Biochemist: The target is a Cyanovirin-N domain-containing protein from Fusarium: MMKRIAVFICLLGSTAAAIDRSCVDIKFDSSTNTLSGRCLPYDNSGYLPTALDLDRCFGYDGKELTPDGKNFSDSCNNCRMFTAPDPWWGGKIYWLGCTCDGKAEEATAPIEAAVAHEYVHNENGVLVC

The starting binder is an antibody Fv, with its heavy chain (HC) and light chain (LC) each numbered sequentially: VH: EVQLVESGGGLVQPGGSLRLSCAASGFTFSDYFMNWVRQAPGKGLEWVGQILTKARGGTTHYAESVKGRFTISRDDSKNSLYLQMNSLKTEDTAVYYCARRDELTPSFDYWGQGTTVTVSS VL: DIVMTQTPLSLSVTPGQPASISCKSSQSFPPSIFLLTLNWVLQKPGQSPQRLIYEASKRASGVPDRFSGSGSGTDFTLKISRVEAEDVGVYYCMQTFDGSTFGQGTKLEIK

Folding the sequences together gives this model.
């Protein structure tokens, strides 16, 4: 059972932040399913290049893209990044959308959130999950 | 003993302005997103808008029907939520409720008793 | 905007009998995410609205276990296993995924 950890992020003392607040030049490469950008480290010394293979962050359970899973690309292709609401913390965040198992309806998931906590984020200049 | 008490309702002519207040007590107001919801006479509930906490940027979001005419604000030092209504129309006639968004879920866990706004010539 | 459509809009129920209210959303989102933003709100006659069900199936504090919520995808249901006189009022489904929108409401009356 997933726990709510928004307080945990604050309590960890990290400068971890939502991608759109601490990173620039965010891009998604659909041929490699790689999220990339330039992100600020904790000391704010300047934006550092970073990339994250989203196969390390998402799976597919036959219905949905699943955070805390892996290897969604085994079932999914034609993936894209787009913005849509964050229902827990407000604003617009990045989302992943893919065609999975040949189904007509796109499977989607928020990149930056997983049930009341931040997910893919900037940890000291490095995109992680 | 969470309490939300709306005030400032009344009769106003079309094109007029009115400011509603919601006084909060029994909880740490600055930690909660706050909402306005309205109900026209004999009709259902309609969300008006939300304001986030200062920690989340203090941003506001509005239903399309009020965007550009209504402004939500908060004063955490006074434990108060506000709704400034400009360019009022007869269809804005309603009971206006303030509602607290739950800390951990996107649900409204407490509601005030409402204040009535009548927009009539 | 996400439109929430309730059926029926009115119910008249004999005390002790079950009641069921359907709510459908106009858009499809990840079921595991949208489900957590699906709520039921009760407004008893002459009262303010009150939280009844959140996260599609979780009862708010003080809500009797004769109330249950279920559903997934775009289709959600509120059930009352045995209607009592105190259950009269208007029941609204509400989504909080993108802003908020309410269904039209279902008025529950006792026969």
């Amino acid at each position: 059972m997933m726990k709510r950890i928004a307080v945990f992020i604050c309590l960890l003392g990290s400068t971890a932040a939502a991608i759109d607040r601490s990173c620039v030049d965010i891009k998604f490469d659909s041929s490699t399913n790689t999220l990339s950008g330039r992100c600020l480290p904790y000391d704010n010394s300047g934006y550092l290049p970073t990339a994250l293979d989203l196969d390390r962050c998402f799976g597919y359970d036959g219905k949905e893209l699943t955070p805390d899973g892996k290897n969604f690309s085994d079932s999914c292709n034609n993936c894209r990044m787009f913005t849509a609401p964050d229902p827990w913390w407000g604003g617009k965040i990045y989302w992943l959308g893919c065609t999975c198992d040949g189904k007509a309806e796109e499977a989607t998931a928020p990149i930056e959130a997983a049930v009341a906590h931040e997910y893919v984020h900037n940890e000291n200049g490095v995109l992680v999950c | 003993e969470v309490q939300l008490v709306e005030s400032g309702g009344g009769l106003v002519q079309p094109g007029g302005s009115l400011r509603l207040s919601c006084a909060a007590s029994g909880f740490t107001f600055s930690d909660y997103f706050m909402n306005w919801v309205r109900q026209a006479p004999g009709k259902g509930l309609e969300w008006v808008g939300q304001i986030l906490t200062k920690a989340r940027g203090g941003t506001t979001h509005y239903a399309e029907s009020v965007k550009g005419r209504f402004t939500i604000s908060r004063d955490d030092s006074k434990n108060s939520l506000y709704l400034q209504m400009n360019s009022l129309k007869t269809e804005d006639t309603a009971v206006y409720y303030c509602a607290r968004r739950d800390e951990l879920t996107p649900s409204f866990d407490y509601w005030g008793q409402g204040t009535t706004v009548t927009v009539s010539s | 905007d996400i439109v929430m459509t309730q059926t029926p809009l009115s119910l008249s129920v004999t005390p002790g009998q079950p009641a069921s209210i359907s709510c459908k959303s106009s858009q499809s989102f990840p079921p595991s995410i949208f489900l957590l933003t699906l709520n039921w709100v009760l407004q008893k006659p002459g009262q303010s609205p009150q939280r009844l069900i959140y996260e599609a199936s979780k009862r708010a504090s003080g809500v009797p276990d004769r109330f249950s919520g279920s559903g997934s995808g775009t289709d959600f249901t509120l059930k009352i296993s045995r209607v009592e006189a105190e259950d009269v009022g208007v029941y609204y489904c509400m989504q909080t995924f993108d802003g908020s929108t309410f269904g039209q409401g279902t008025k529950l009356e006792i026969k």

Structural biologist: All the structures and effects here are predictions from a model, and none has been tested experimentally.

Biochemist: Does the LC P30→N mutant bind the target more tightly or more loosely than the starting design?

Structural biologist: More tightly, by prediction, so it becomes the running best. The proline in CDR-L1 rests against target W95, whereas asparagine hydrogen-bonds to the backbone of target T108. Proline has no hydrogen-bond donor, so the new polar contact plausibly explains the gain. Elsewhere, HC R101 gains a hydrogen bond to the backbone of target P87, and LC L36 loses contact with target V115.

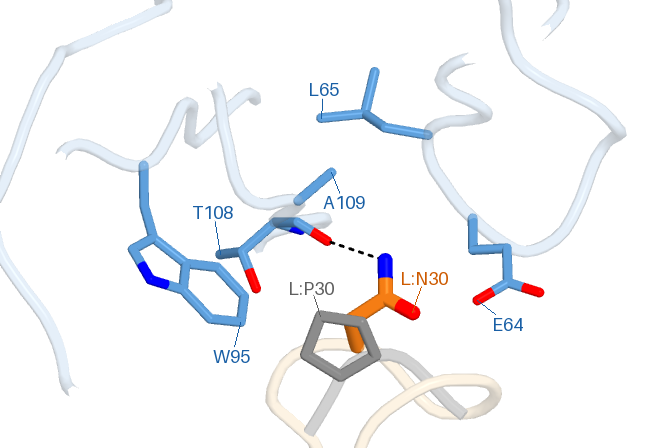
LC P30→N, with the old side chain in gray, the new one in orange, and target residues including W95 and T108 in blue. Each close-up shows one of several predicted models, with close polar atoms joined by dashes; a bond that most other predictions lack is treated as absent in the text.

Biochemist: In the model, does LC F29→M tighten or loosen the complex?

Structural biologist: Neither; modelled binding is about the same, and the running best keeps phenylalanine. Both residues hydrogen-bond to target T108 through their own backbone, which needs no particular side chain. Methionine adds contact with target F82, while LC S28 loses a hydrogen bond to target E105. These changes may offset each other.

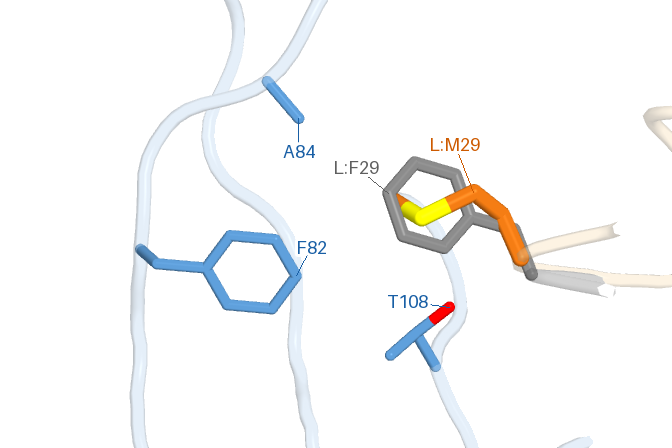
LC F29→M beside target F82, A84 and T108, with the old binder laid onto the new pose.

Biochemist: Summarise the binding consequence of HC P106→M together with LC F29→Y.

Structural biologist: Enhanced binding is predicted, and both mutations join the running best. In CDR-H3, proline touches target W88, while the longer, flexible methionine reaches target P87 as well. The tyrosine keeps the backbone hydrogen bond to target T108 and settles against target A84, P85 and W95, a surface well suited to an aromatic ring.

The broader nonpolar contact seems to outweigh the loss of the LC S28 bond to target E105 and of the contacts of LC L36 and T37 with target W88 and P87, respectively. Neither mutation can take the credit alone.

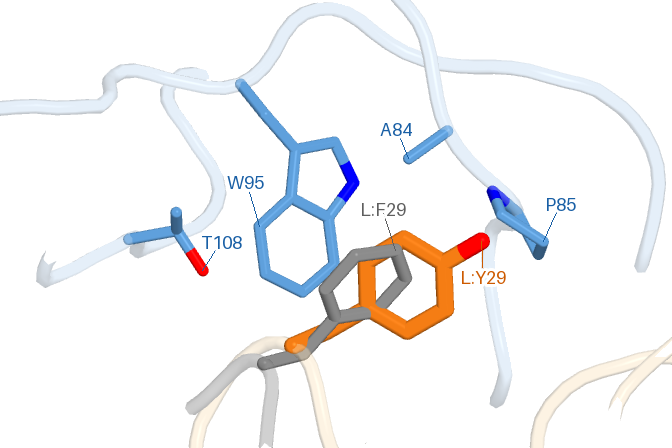
LC F29→Y with target A84, P85, W95 and T108.

Biochemist: Does LC D98→A favour or disfavour binding?

Structural biologist: It strongly disfavours predicted binding, so aspartate stays. Both side chains lie against target P85 from CDR-L3, and the contacts do not explain so large a loss.

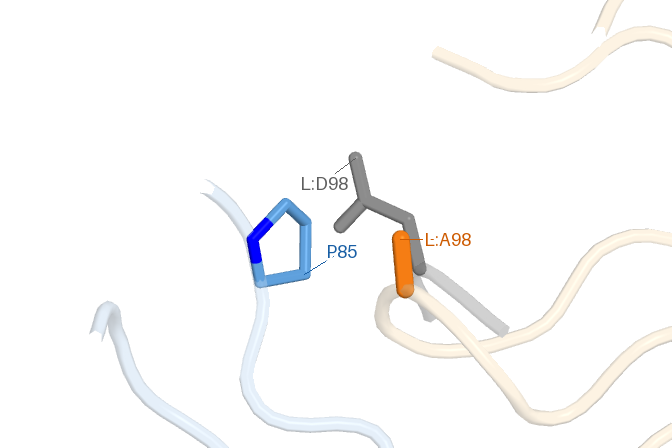
LC D98→A next to target P85.

Biochemist: True or false: compared with the running best, HC R101→G plus LC S32→D changes binding very little.

Structural biologist: False; computed binding deteriorates sharply, and neither mutation is kept. The CDR-H3 arginine hydrogen-bonds to the backbone of target P87, whereas glycine only grazes target W88. The CDR-L1 serine hydrogen-bonds to target E64 through both backbone and side chain. Aspartate still touches that glutamate, but loses those bonds and puts one negative charge beside another.

The binder also shifts, with HC F33 gaining contact with target W88 and LC I33 losing it. Lost hydrogen bonds and charge repulsion are both plausible causes, but this mutant cannot separate them.

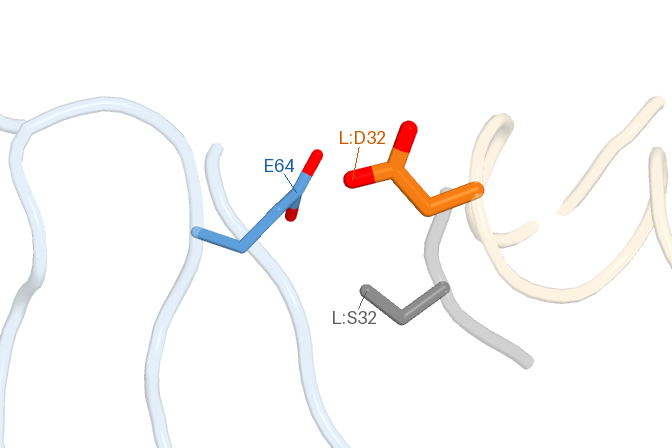
LC S32→D next to target E64.

Biochemist: With LC S32→N, would you call the result a stronger or weaker binder?

Structural biologist: Weaker, in the prediction, so serine remains. Asparagine touches target E64 and forms a side-chain hydrogen bond to it, but the bond from the binder's backbone disappears. Since even a neutral replacement costs something, serine's small size probably helps backbone and side chain engage the carboxylate together.

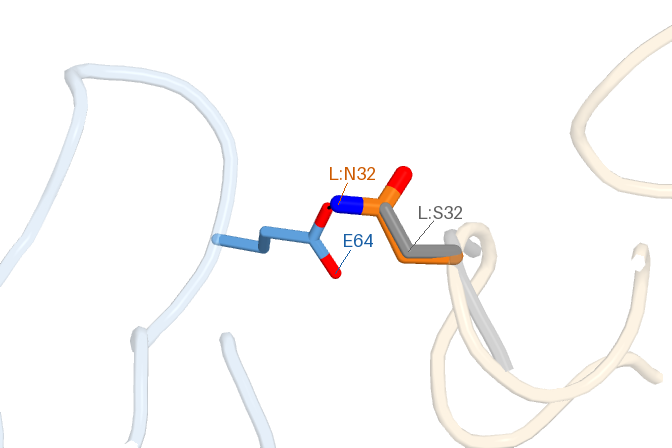
LC S32→N with target E64.

Biochemist: Does the HC T105→Q mutant bind more tightly or more loosely than the running best?

Structural biologist: It is predicted to bind more tightly, and becomes the new running best. Neither residue makes a lasting contact with the target from this CDR-H3 position, and HC R101 actually loses its hydrogen bond to the backbone of target P87. The contacts leave the gain unexplained.

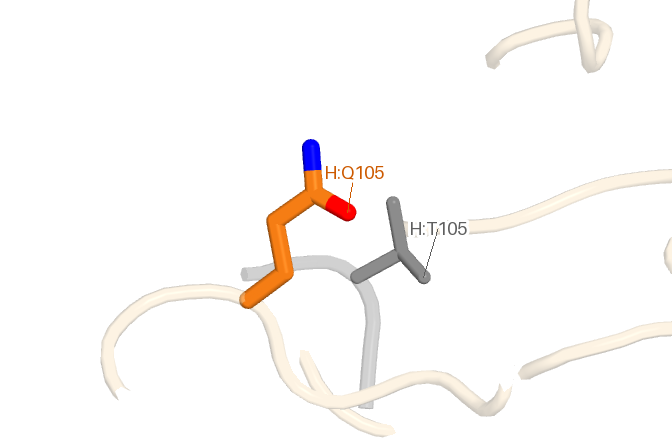
HC T105→Q, with no target residue near enough to be drawn.

Biochemist: In the model, does HC Q105→N combined with LC N30→P tighten or loosen the complex?

Structural biologist: It loosens the modelled complex greatly, and the running best stands. There, LC N30 lies against target W95 and hydrogen-bonds to the backbone of target T108, while HC Q105 has no stable partner on the target. The mutant cannot be placed reliably, so its contacts are unknown. Restoring proline removes the hydrogen-bonding amide, which may contribute, but shortening HC Q105 could matter too.

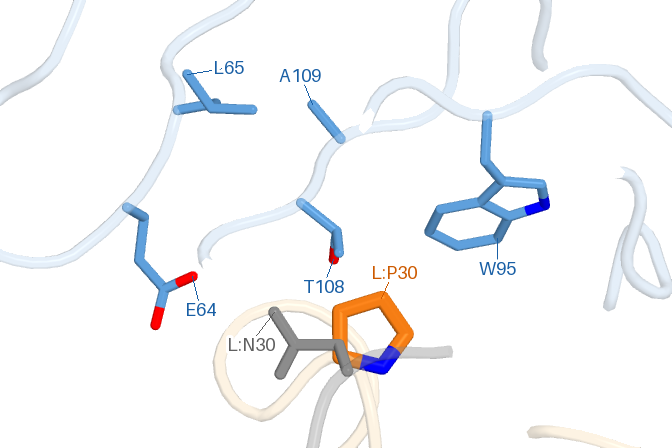
LC N30→P with target residues including W95, T108 and A109.

Biochemist: What is the binding consequence of HC T53→S?

Structural biologist: Essentially unaltered binding is predicted, and threonine is retained. Neither residue steadily engages the target from this CDR-H2 position, so removing a methyl group apparently matters little.

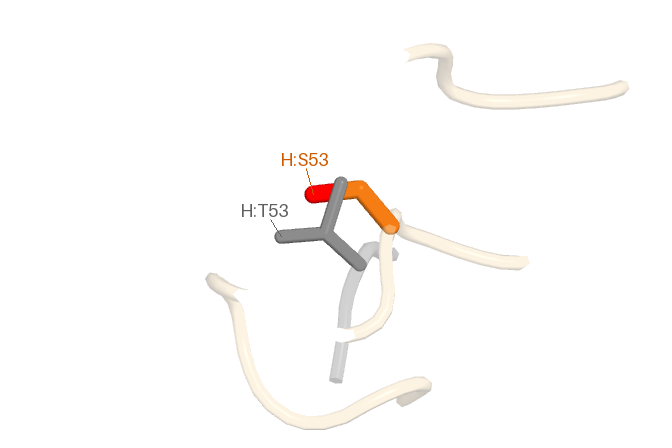
HC T53→S, with no target residue within drawing distance.

Biochemist: Comment on whether HC G57→Y favours or disfavours binding.

Structural biologist: It does neither in the model, so the running best keeps glycine. Glycine has no persistent target contact, while tyrosine reaches from CDR-H2 to target R21. An added contact does not necessarily bring a net gain.

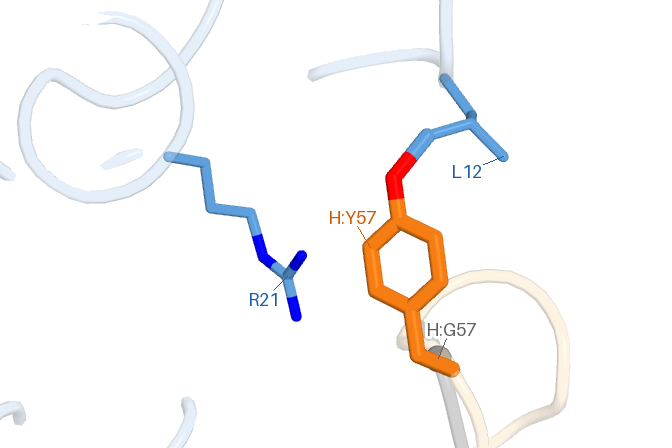
HC G57→Y near target L12 and R21, with the old binder superimposed on the new pose.

Biochemist: True or false: HC E103→Y changes binding very little.

Structural biologist: False; predicted binding deteriorates, and glutamate stays. The CDR-H3 glutamate only brushes target W88 and W89, whereas tyrosine leans on W89. Meanwhile, HC R101 trades its hydrogen bond to the backbone of target W88 for one to that of target P87. The bulky ring may rearrange the loop unfavourably, or the lost charge may matter.

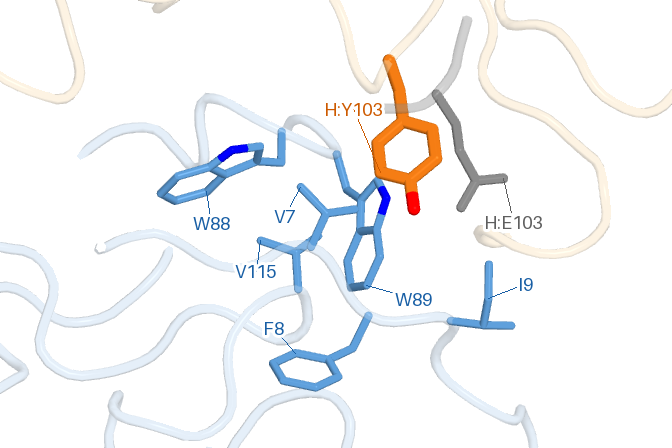
HC E103→Y with target residues including W88, W89 and V115, the old binder laid onto the new pose.

Biochemist: Would LC Y29→R together with LC I33→F give a stronger or weaker binder?

Structural biologist: A much weaker one is expected, so neither is carried forward. In the running best, the tyrosine covers target A84, P85 and W95 and bonds through its backbone to target T108. The isoleucine nestles against target P87, W88 and P110. No trustworthy arrangement emerges for the mutant. A charged arginine may suit that nonpolar patch poorly, and phenylalanine may be too bulky for the isoleucine's place, but either could be responsible.

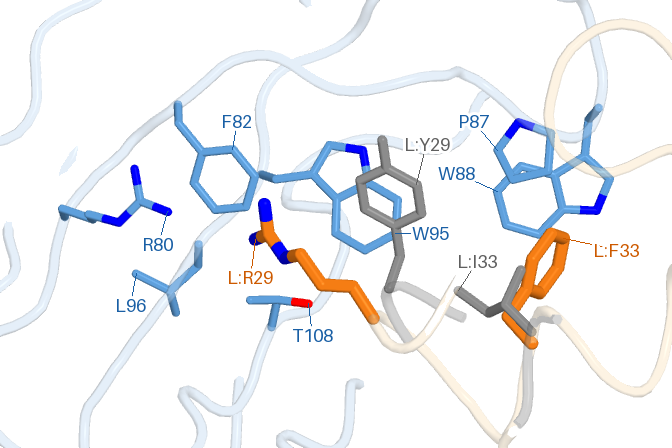
LC Y29→R and LC I33→F laid onto the earlier design's pose, with target residues including P87, W88, W95 and T108.

Biochemist: Does the HC L52→F mutant hold the target more tightly or more loosely?

Structural biologist: More loosely, as computed, so leucine remains. This CDR-H2 leucine contacts target W89. Phenylalanine touches both W89 and G90 of the target, and HC E103 also gains contact with target W89. However, the framework residue HC H61 loses its contact with target G90 and its hydrogen bond to the backbone of target G91. The larger ring seems to displace a useful neighbour.

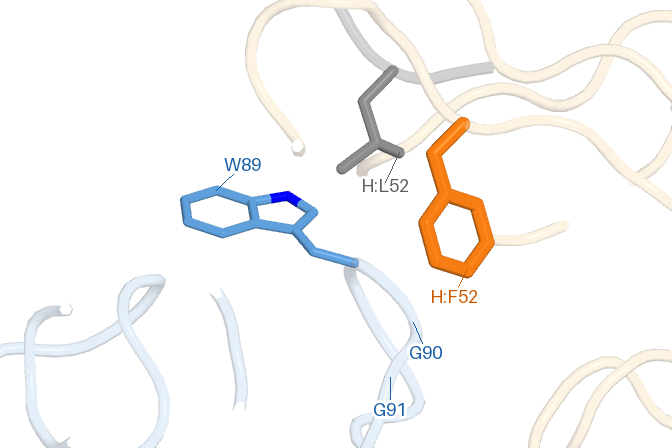
HC L52→F beside target W89, G90 and G91.

Biochemist: Does HC M106→Y tighten or loosen the modelled complex?

Structural biologist: It loosens it greatly in the model, and methionine stays. Tyrosine touches target W88 and even hydrogen-bonds to it, but gives up methionine's contact with target P87. A flexible nonpolar chain probably follows the contours of these adjacent residues better than a rigid ring does.

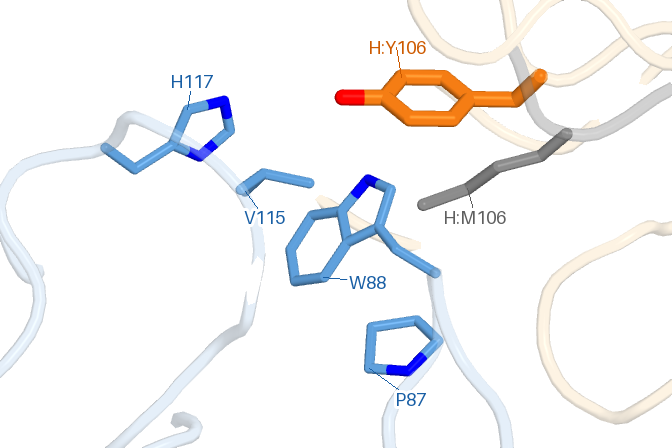
HC M106→Y with target P87, W88, V115 and H117.

Biochemist: Summarise the effect on binding of HC R56→T with HC M106→T.

Structural biologist: Greatly reduced binding is predicted, leaving the running best unchanged. Threonine at HC 56 still touches target W89, as arginine does. Threonine at HC 106 keeps target W88 but loses target P87. The binder shifts, HC H61 lets go of target G90 and G91, and LC I33 also parts from target P87. Losing P87 echoes HC M106→Y, although the mutation at HC 56 may share the blame.

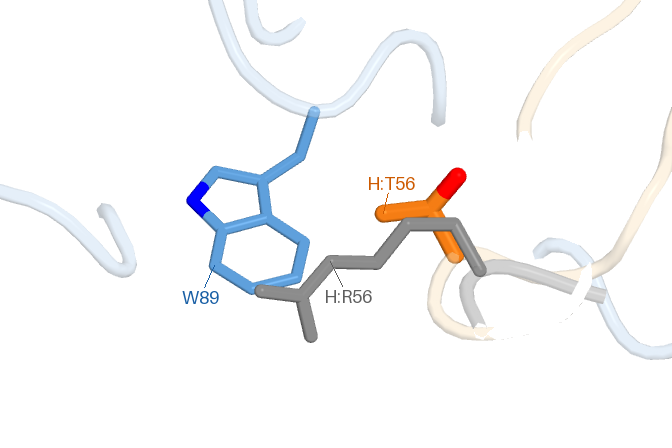
HC R56→T beside target W89, with the old binder overlaid on the new pose.

Biochemist: Which design is best overall?

Structural biologist: The one carrying LC F29→Y, LC P30→N, HC T105→Q and HC P106→M. It is predicted to bind far better than the start, with a confidently modelled interface: VH: EVQLVESGGGLVQPGGSLRLSCAASGFTFSDYFMNWVRQAPGKGLEWVGQILTKARGGTTHYAESVKGRFTISRDDSKNSLYLQMNSLKTEDTAVYYCARRDELQMSFDYWGQGTTVTVSS VL: DIVMTQTPLSLSVTPGQPASISCKSSQSYNPSIFLLTLNWVLQKPGQSPQRLIYEASKRASGVPDRFSGSGSGTDFTLKISRVEAEDVGVYYCMQTFDGSTFGQGTKLEIK

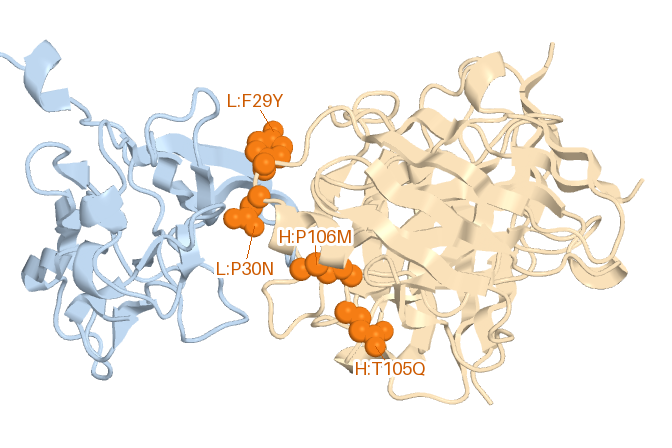
The whole final complex, with the target in pale blue, the binder in pale orange, and side chains that differ from the start as orange spheres.

Biochemist: What does this target want from a binder?

Structural biologist: The predictions favour well-fitted nonpolar contact with its prolines and tryptophans. Aromatic LC Y29 and F97 cover target P85 and W95, while LC I33 and the flexible HC M106 meet target P87 and W88. HC F33, L52 and R56 lie against target W89.

Around that surface, they favour precisely placed polar groups: a small serine at LC 32 for target E64, and asparagine at LC 30 for the backbone of target T108. HC R101 and H61 bond to the target backbone at W88 and G91, respectively. Aspartate at LC 98 and glutamine at HC 105 are also preferred, for reasons the contacts do not reveal.

The predictions argue against a larger or negatively charged residue facing target E64, against aromatic replacements at HC 52, 103 and 106, and against giving up nonpolar contact with target P87. A new contact has to be weighed against what it displaces.